# Nanobody edits against a ParE-like toxin

This site asks a binder to cover greasy side chains while accommodating the charges around them. The target, a Sphingobacterium ParE-like toxin from a type II ParDE toxin-antitoxin system, presents a largely helical surface where leucines and a phenylalanine lie among acidic and basic residues. All structures here are modelled, so every effect on binding is a prediction.

Target sequence: MAYTLKLLKRAEDELHHSCEWYDSQKRGLARQFLKELDLQFKFIVKNPELYQIQGQGNLRFSPLKKFPFVVIYWFDEGMKIIYVVSIFHTSREPII

Starting nanobody (VHH): EVQLVESGGGLVQAGGSLRLSCVASGITFNSLLNAWYRQPPGNERDWVATILEGGTIWADSVKGRFTVSRDNAKNTLYLQMNSLEPEDTATYYCWDAQYDIWGQGTLVTVSS

The two are predicted to dock like this:
Amino acid sequence: MAYTLKLLKRAEDELHHSCEWYDSQKRGLARQFLKELDLQFKFIVKNPELYQIQGQGNLRFSPLKKFPFVVIYWFDEGMKIIYVVSIFHTSREPII
Amino acid sequence: EVQLVESGGGLVQAGGSLRLSCVASGITFNSLLNAWYRQPPGNERDWVATILEGGTIWADSVKGRFTVSRDNAKNTLYLQMNSLEPEDTATYYCWDAQYDIWGQGTLVTVSS
């Protein structure tokens, strides 16, 4: 059974702001970012336990390869839900 | 063969509404990430909205006026456009992140 992925409010806001910023900077950059994010989300859905728990709250950190972002998530094995709490820019201070 | 086909464009008065459809063949829309883009005449293609299984995000210029949905049974992505403004005039494209493909586009013209 496949996991369902959900973005929590903070991750949703961060994704929105990143898409707006990249779209304003260069043609196609927001698209490249979204493509890389989709690949990373698919990898997490198939392997939610692969990334070690770091910090508090059972959070796991999954870095993008070509963009300076980390997907911060936890998952509920019983419900088969992955909760993305942040799509975090690595040059910023962690909020979680 | 993998294909996306947009439809539903046309001429509409400012303040009006349109519903665009994007039908996929050769793939199924995946549950993670699809998007709508638009290209105003003489301009570059701009991001409009992204749909994920976990939610929807919007460009600031369309927030509150457009809604994206996906019907997996019909393999179709929708863009409901309300309160249209002349600035919304563009060719609208759907995009699938997995295959990085576009449809042919559908023209929306909003007259004042």

Numbering runs sequentially along each chain, without an antibody numbering scheme. Every edit is in the binder, and each variant is built on and compared with the baseline, the best design up to that point.

## I57->V

Predicted engagement of the target intensifies with I57->V. In CDR2, isoleucine rests against target L15 and H16; valine keeps these contacts and adds target E12. The shorter branched side chain may sit more comfortably against this helix. The variant becomes the baseline.

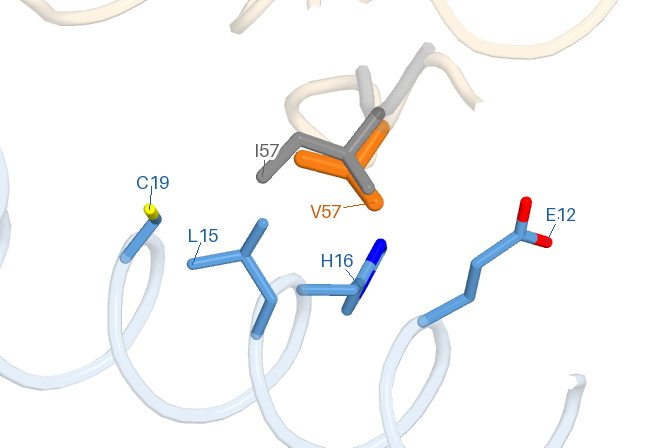
I57->V beside target E12, L15, H16 and C19, with the old side chain gray, the new one orange and target residues blue. These views use one predicted model apiece and draw its polar contacts as dashes; the discussion ignores those that don't recur across predictions.

## L52->V

With L52->V, the binder is predicted to bind about as tightly. Either side chain at this CDR2 position meets target L7 and F41, suggesting that this hydrophobic patch does not need leucine's extra reach. The baseline keeps L52.

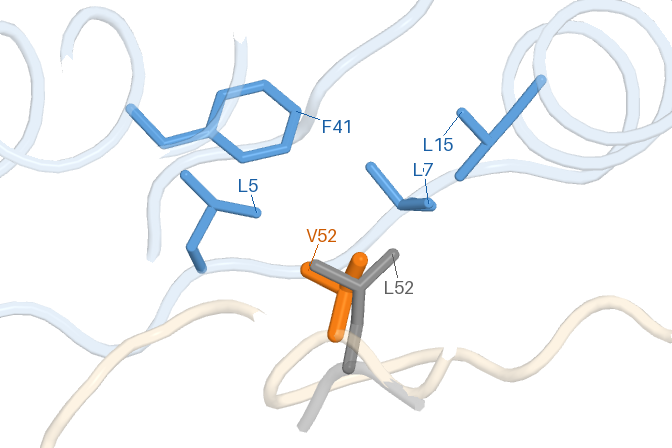
L52->V with target L5, L7, L15 and F41.

## L33->I

The L33->I edit increases computed affinity. Leucine in CDR1 already lies against target L34, L37 and D38. Isoleucine also reaches target F41, and its backbone hydrogen-bonds to D38. Branching closer to the backbone plausibly suits this mostly nonpolar stretch of helix. I33 is carried forward.

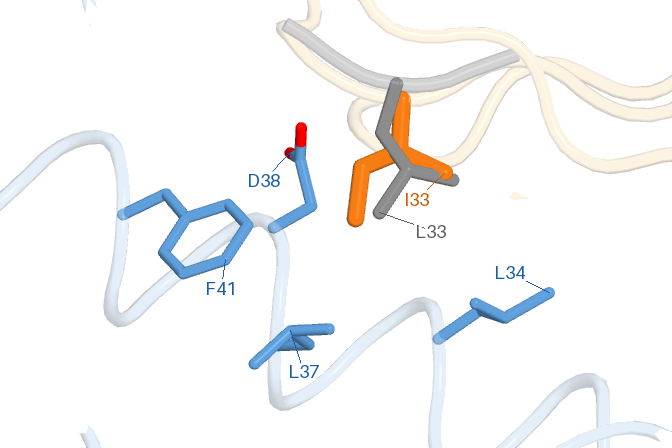
L33->I with target L34, L37, D38 and F41.

## L52->M/T56->H/A97->N

Modelled engagement falls sharply with L52->M/T56->H/A97->N. In the baseline, binder L52 contacts target L7 and F41, A97 in CDR3 contacts target D38, and T56 has no lasting partner. The variant cannot be placed reliably on the target, so neither new contacts nor a responsible edit can be identified. The baseline stands.

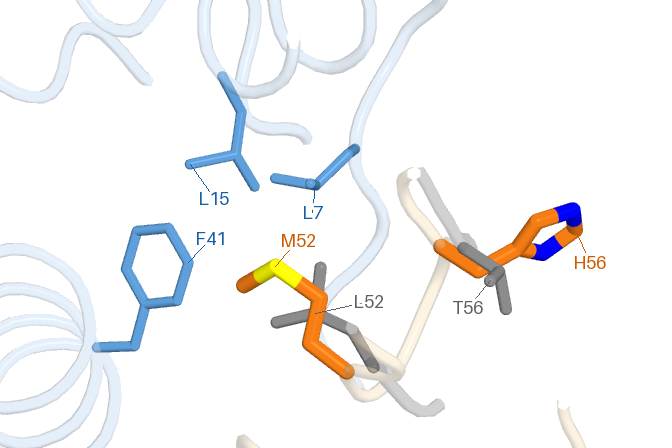
L52->M and T56->H with target L7, L15 and F41.

## V57->Q

With V57->Q, the binder is expected to bind far less tightly. Valine's contacts with target E12, L15 and H16 disappear, glutamine finds no stable replacement, and binder L52 loses target F41. A longer, polar side chain seems to fit poorly here and may unsettle the loop. V57 stays.

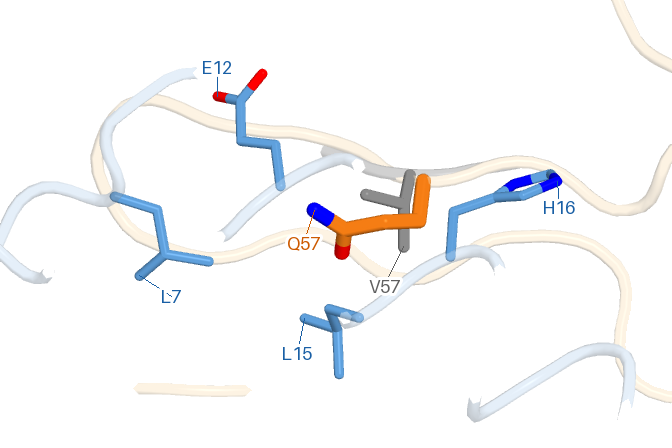
V57->Q with target L7, E12, L15 and H16.

## V57->A

V57->A leaves predicted affinity essentially unaltered. Alanine retains target L15 and H16 but gives up E12, and binder W47 loses H16. Meanwhile, the backbone of binder G54 hydrogen-bonds to that of target L7, and the backbone of binder T56 to target E12, perhaps compensating. Position 57 apparently favors a small nonpolar residue. The baseline keeps valine.

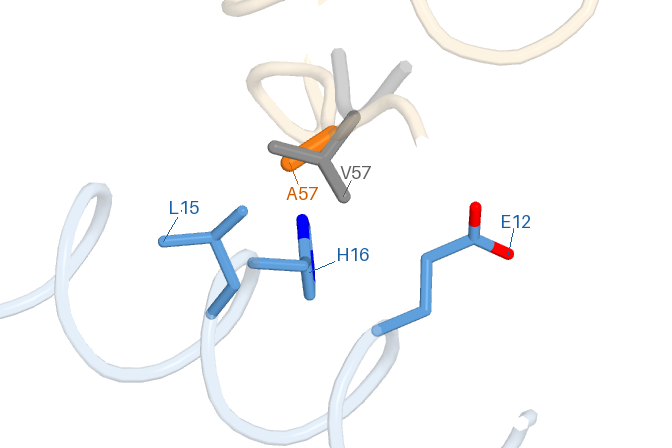
V57->A with target E12, L15 and H16.

## A59->T

Computed engagement persists at about the same level with A59->T. Alanine in CDR2 only grazes target E20, whereas threonine hydrogen-bonds to it. Such a bond may do little more than replace bonds to water. The edit is not kept.

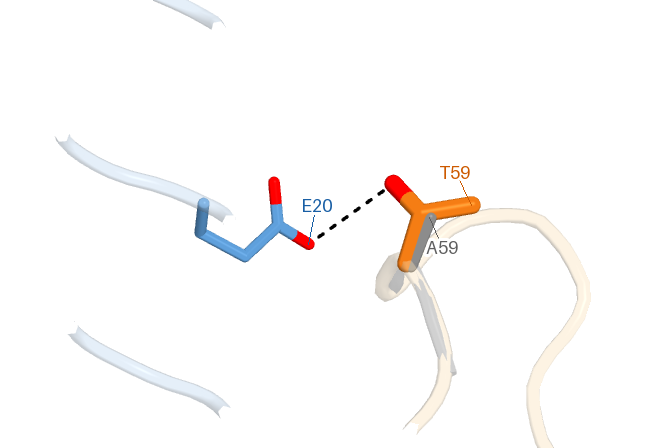
A59->T with target E20.

## A97->G

With A97->G, modelled binding is less tight. Alanine's methyl group sits against target D38, while glycine merely brushes K35 and D38. Removing the methyl probably costs packing and may loosen CDR3. A97 stays.

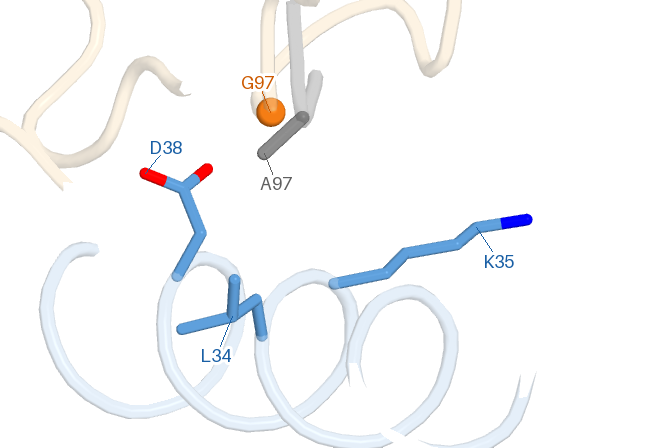
A97->G with target L34, K35 and D38.

## A97->S

A97->S decreases predicted affinity. Serine keeps alanine's contact with target D38 and adds a hydrogen bond, which may not repay the cost of stripping water from the hydroxyl. Together with the glycine result, this suggests that a plain methyl suits the position. The baseline is unchanged.

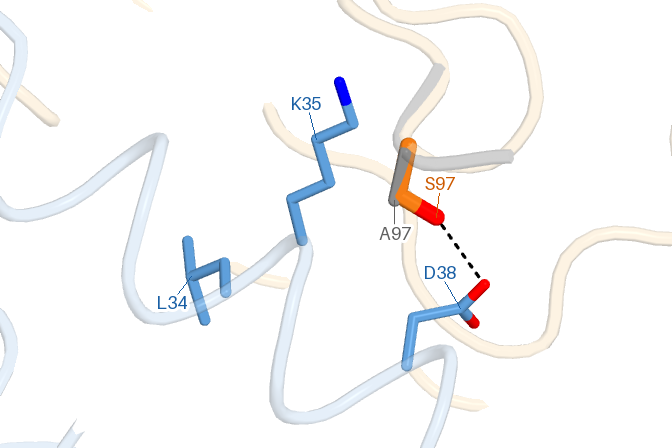
A97->S with target L34, K35 and D38.

## G55->S

Engagement is predicted to strengthen with G55->S. Glycine in CDR2 hardly reaches target E12; serine lies against L7 and E12 and hydrogen-bonds to the latter. Binder I33 loses target F41 and binder V57 loses E12, yet the net effect is favorable, perhaps because a side chain fills space or steadies the loop. S55 joins the baseline.

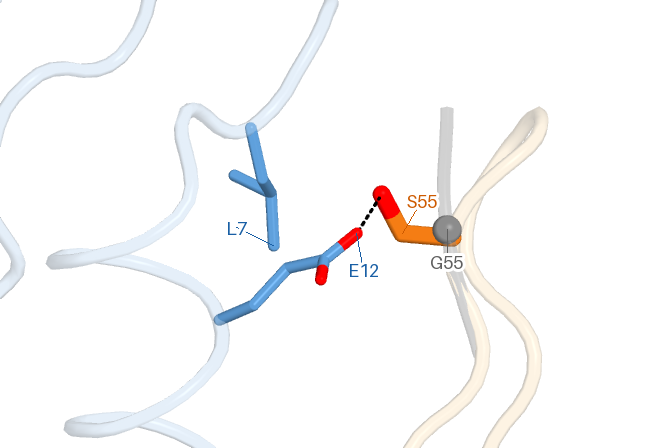
G55->S with target L7 and E12.

## N30->H/E53->V/D100->N

With N30->H/E53->V/D100->N, the binder is expected to bind much less tightly. Binder positions 30 and 53 remain marginal, near target K42 and the T4/L5 region respectively. In CDR3, neutral N100 still touches target K35 but forfeits aspartate's salt bridges to R31 and K35. Binder D60 also stops packing against target E20. The lost charge pairing is a plausible cause, though no variant isolates it. None of these edits is kept.

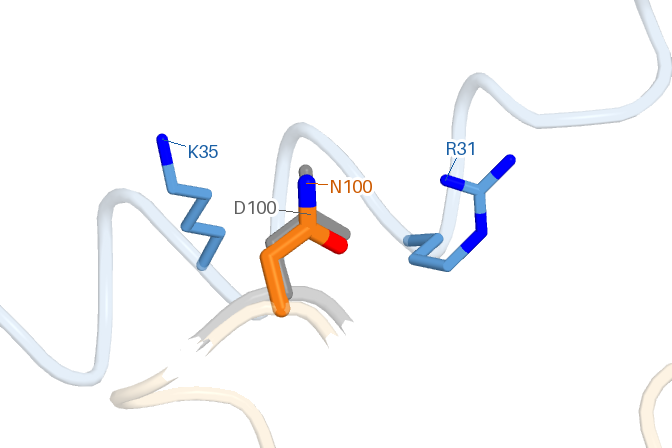
D100->N with target R31 and K35.

## N30->D/L52->V/E53->S/Q98->S

Together, N30->D/L52->V/E53->S/Q98->S raise computed affinity. Binder S53 rests against target L5 and hydrogen-bonds to its backbone, where glutamate made only glancing contact. In CDR3, S98 keeps glutamine's hydrogen bond to target K42 and adds another to D38. Binder D30 still only skims K42, and V52 retains target L7 and F41. Binder I33 regains F41 and binder V57 regains target E12.

Short hydroxyl side chains may suit these polar partners, but credit cannot be divided; only L52->V has been tried alone, with little effect. All these edits enter the baseline.

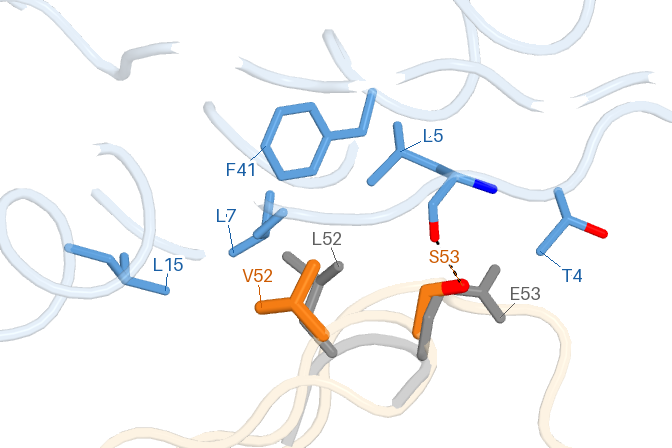
L52->V and E53->S with target T4, L5, L7, L15 and F41.

## F29->S

Modelled engagement wanes sharply with F29->S. Neither residue at this CDR1 position holds a target contact, and binder D30 even gains a salt bridge to target K42, so the contacts do not explain the drop. The baseline keeps F29.

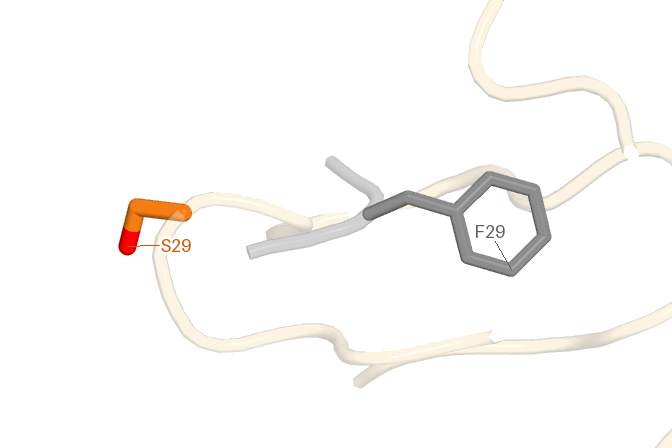
F29->S, with the old binder laid onto the new pose and no target residue close enough to draw.

## F29->S/N34->K/W58->Y

With F29->S/N34->K/W58->Y, the binder is predicted to bind more tightly. Binder S29 now lightly touches target K42, binder position 34 still has no consistent partner, and Y58 in CDR2 preserves tryptophan's backbone hydrogen bond to target H16. These contacts do not account for the gain. Since F29->S alone is strongly unfavorable, its effect seems to depend on one or both accompanying edits. The whole set is carried forward.

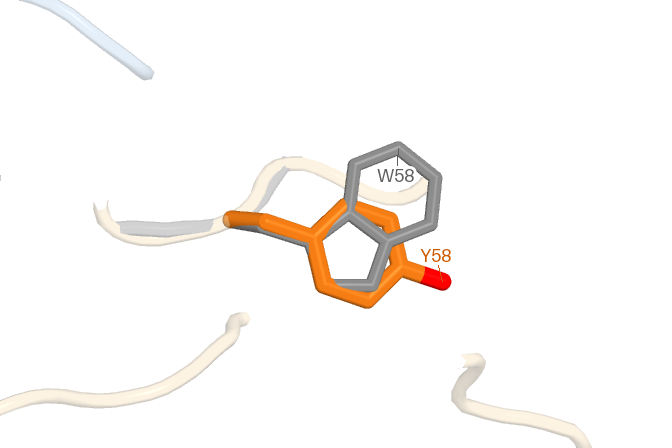
W58->Y, with no target residue close enough to draw.

## S55->R

S55->R makes little difference to expected affinity. Serine's packing against target L7 and E12 and its hydrogen bond to E12 give way to faint contact with both. Despite its opposite charge, arginine forms no salt bridge with E12. S55 stays.

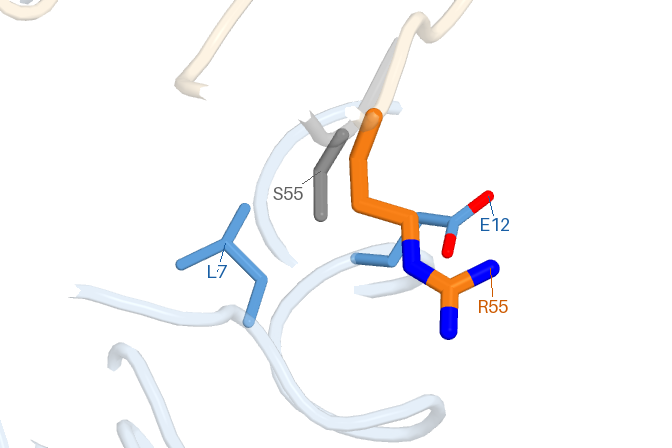
S55->R with target L7 and E12.

## S55->T

Predicted engagement holds roughly steady with S55->T. Threonine keeps the contacts with target L7 and E12 but lacks serine's hydrogen bond. As with arginine, that bond appears dispensable, so serine's advantage over glycine may come from having a side chain that restrains the loop. The baseline retains serine.

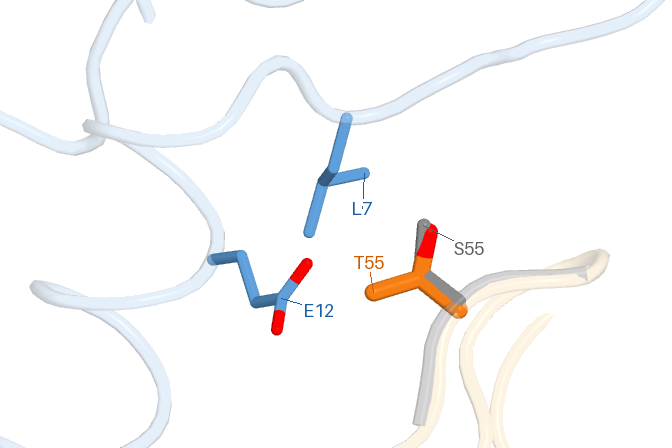
S55->T with target L7 and E12.

## L32->I

With L32->I, modelled binding is about as tight. Both residues at this CDR1 position lie against target F41 and K42 and form a backbone hydrogen bond to D38. Either isomer seems to provide adequate nonpolar cover, and L32 remains.

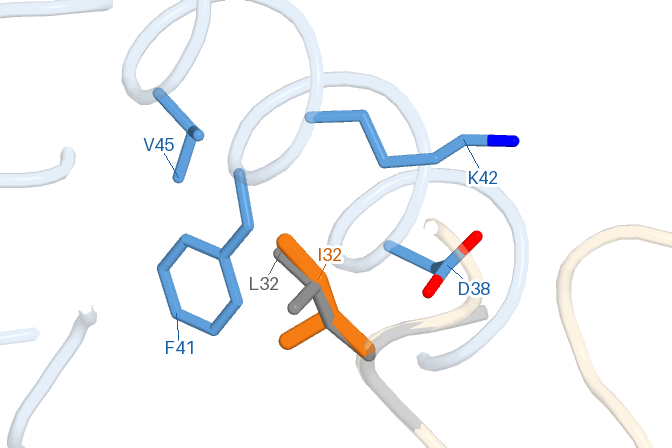
L32->I with target D38, F41, K42 and V45.

## S55->P/V57->I/A97->P/S98->V

S55->P/V57->I/A97->P/S98->V greatly decreases computed affinity. Binder P55 still meets target L7 and E12, without the hydrogen bond. Binder I57 trades E12 for target C19 while keeping L15 and H16, and binder P97 touches target K35 as well as D38. Binder V98 cannot make serine's hydrogen bonds to target D38 and K42, although binder D30 gains a salt bridge to K42.

Prolines may distort the loops, and both the bulk at 57 and the missing hydroxyl at 98 could contribute, but their effects cannot be separated. The baseline stands.

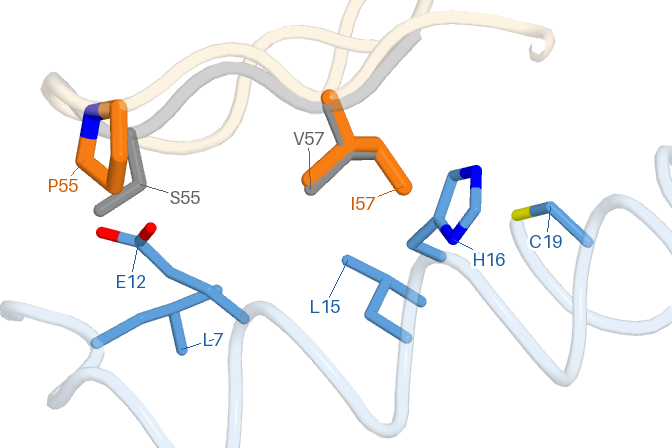
V57->I and S55->P with target L7, E12, L15, H16 and C19.

## The resulting design

The best design overall is the F29->S/N34->K/W58->Y variant, which also carries N30->D, L33->I, L52->V, E53->S, G55->S, V57->I's reverse (I57->V) and Q98->S. It is predicted to bind far better than the starting nanobody, and its interface is modelled with confidence.

Final sequence: EVQLVESGGGLVQAGGSLRLSCVASGITSDSLIKAWYRQPPGNERDWVATIVSGSTVYADSVKGRFTVSRDNAKNTLYLQMNSLEPEDTATYYCWDASYDIWGQGTLVTVSS

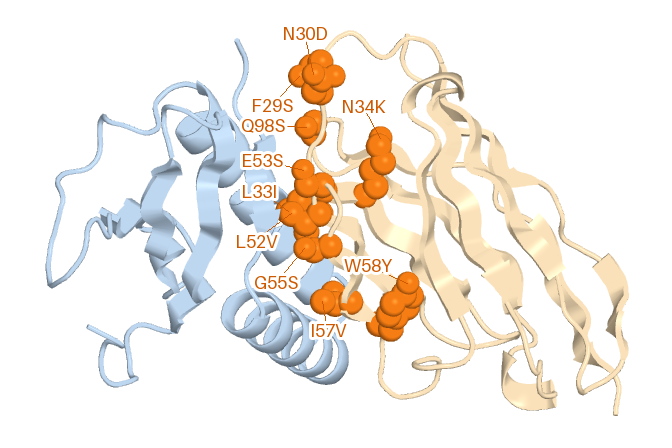
The whole final complex, with the target pale blue, the binder pale orange and side chains that differ from the start as orange spheres.

## What the target wants

The predictions favor aliphatic side chains over the target's hydrophobic L7, L15, L34, L37 and F41: isoleucine at binder position 33, leucine or isoleucine at 32, leucine or valine at 52, and valine or alanine at 57. Alanine is preferred at binder 97, against target D38. Binder W47, over target H16, C19, E20 and D23, and binder W95, over target R31, L34 and K35, supply broad aromatic contacts, though neither is tested by an edit.

Among polar contacts, the favored design pairs binder D100 with target R31 and K35, binder S98 with target D38 and K42, and binder S53 with the backbone of target L5. Support for these comes only from combined edits. Binder 55 does better with serine than glycine and tolerates threonine or arginine.

The models argue against glutamine at binder 57, glycine or serine at 97, and F29->S without its companion edits. They also caution against chasing hydrogen bonds for their own sake: adding one brings no predicted gain at binder 59 and accompanies a predicted loss at 97.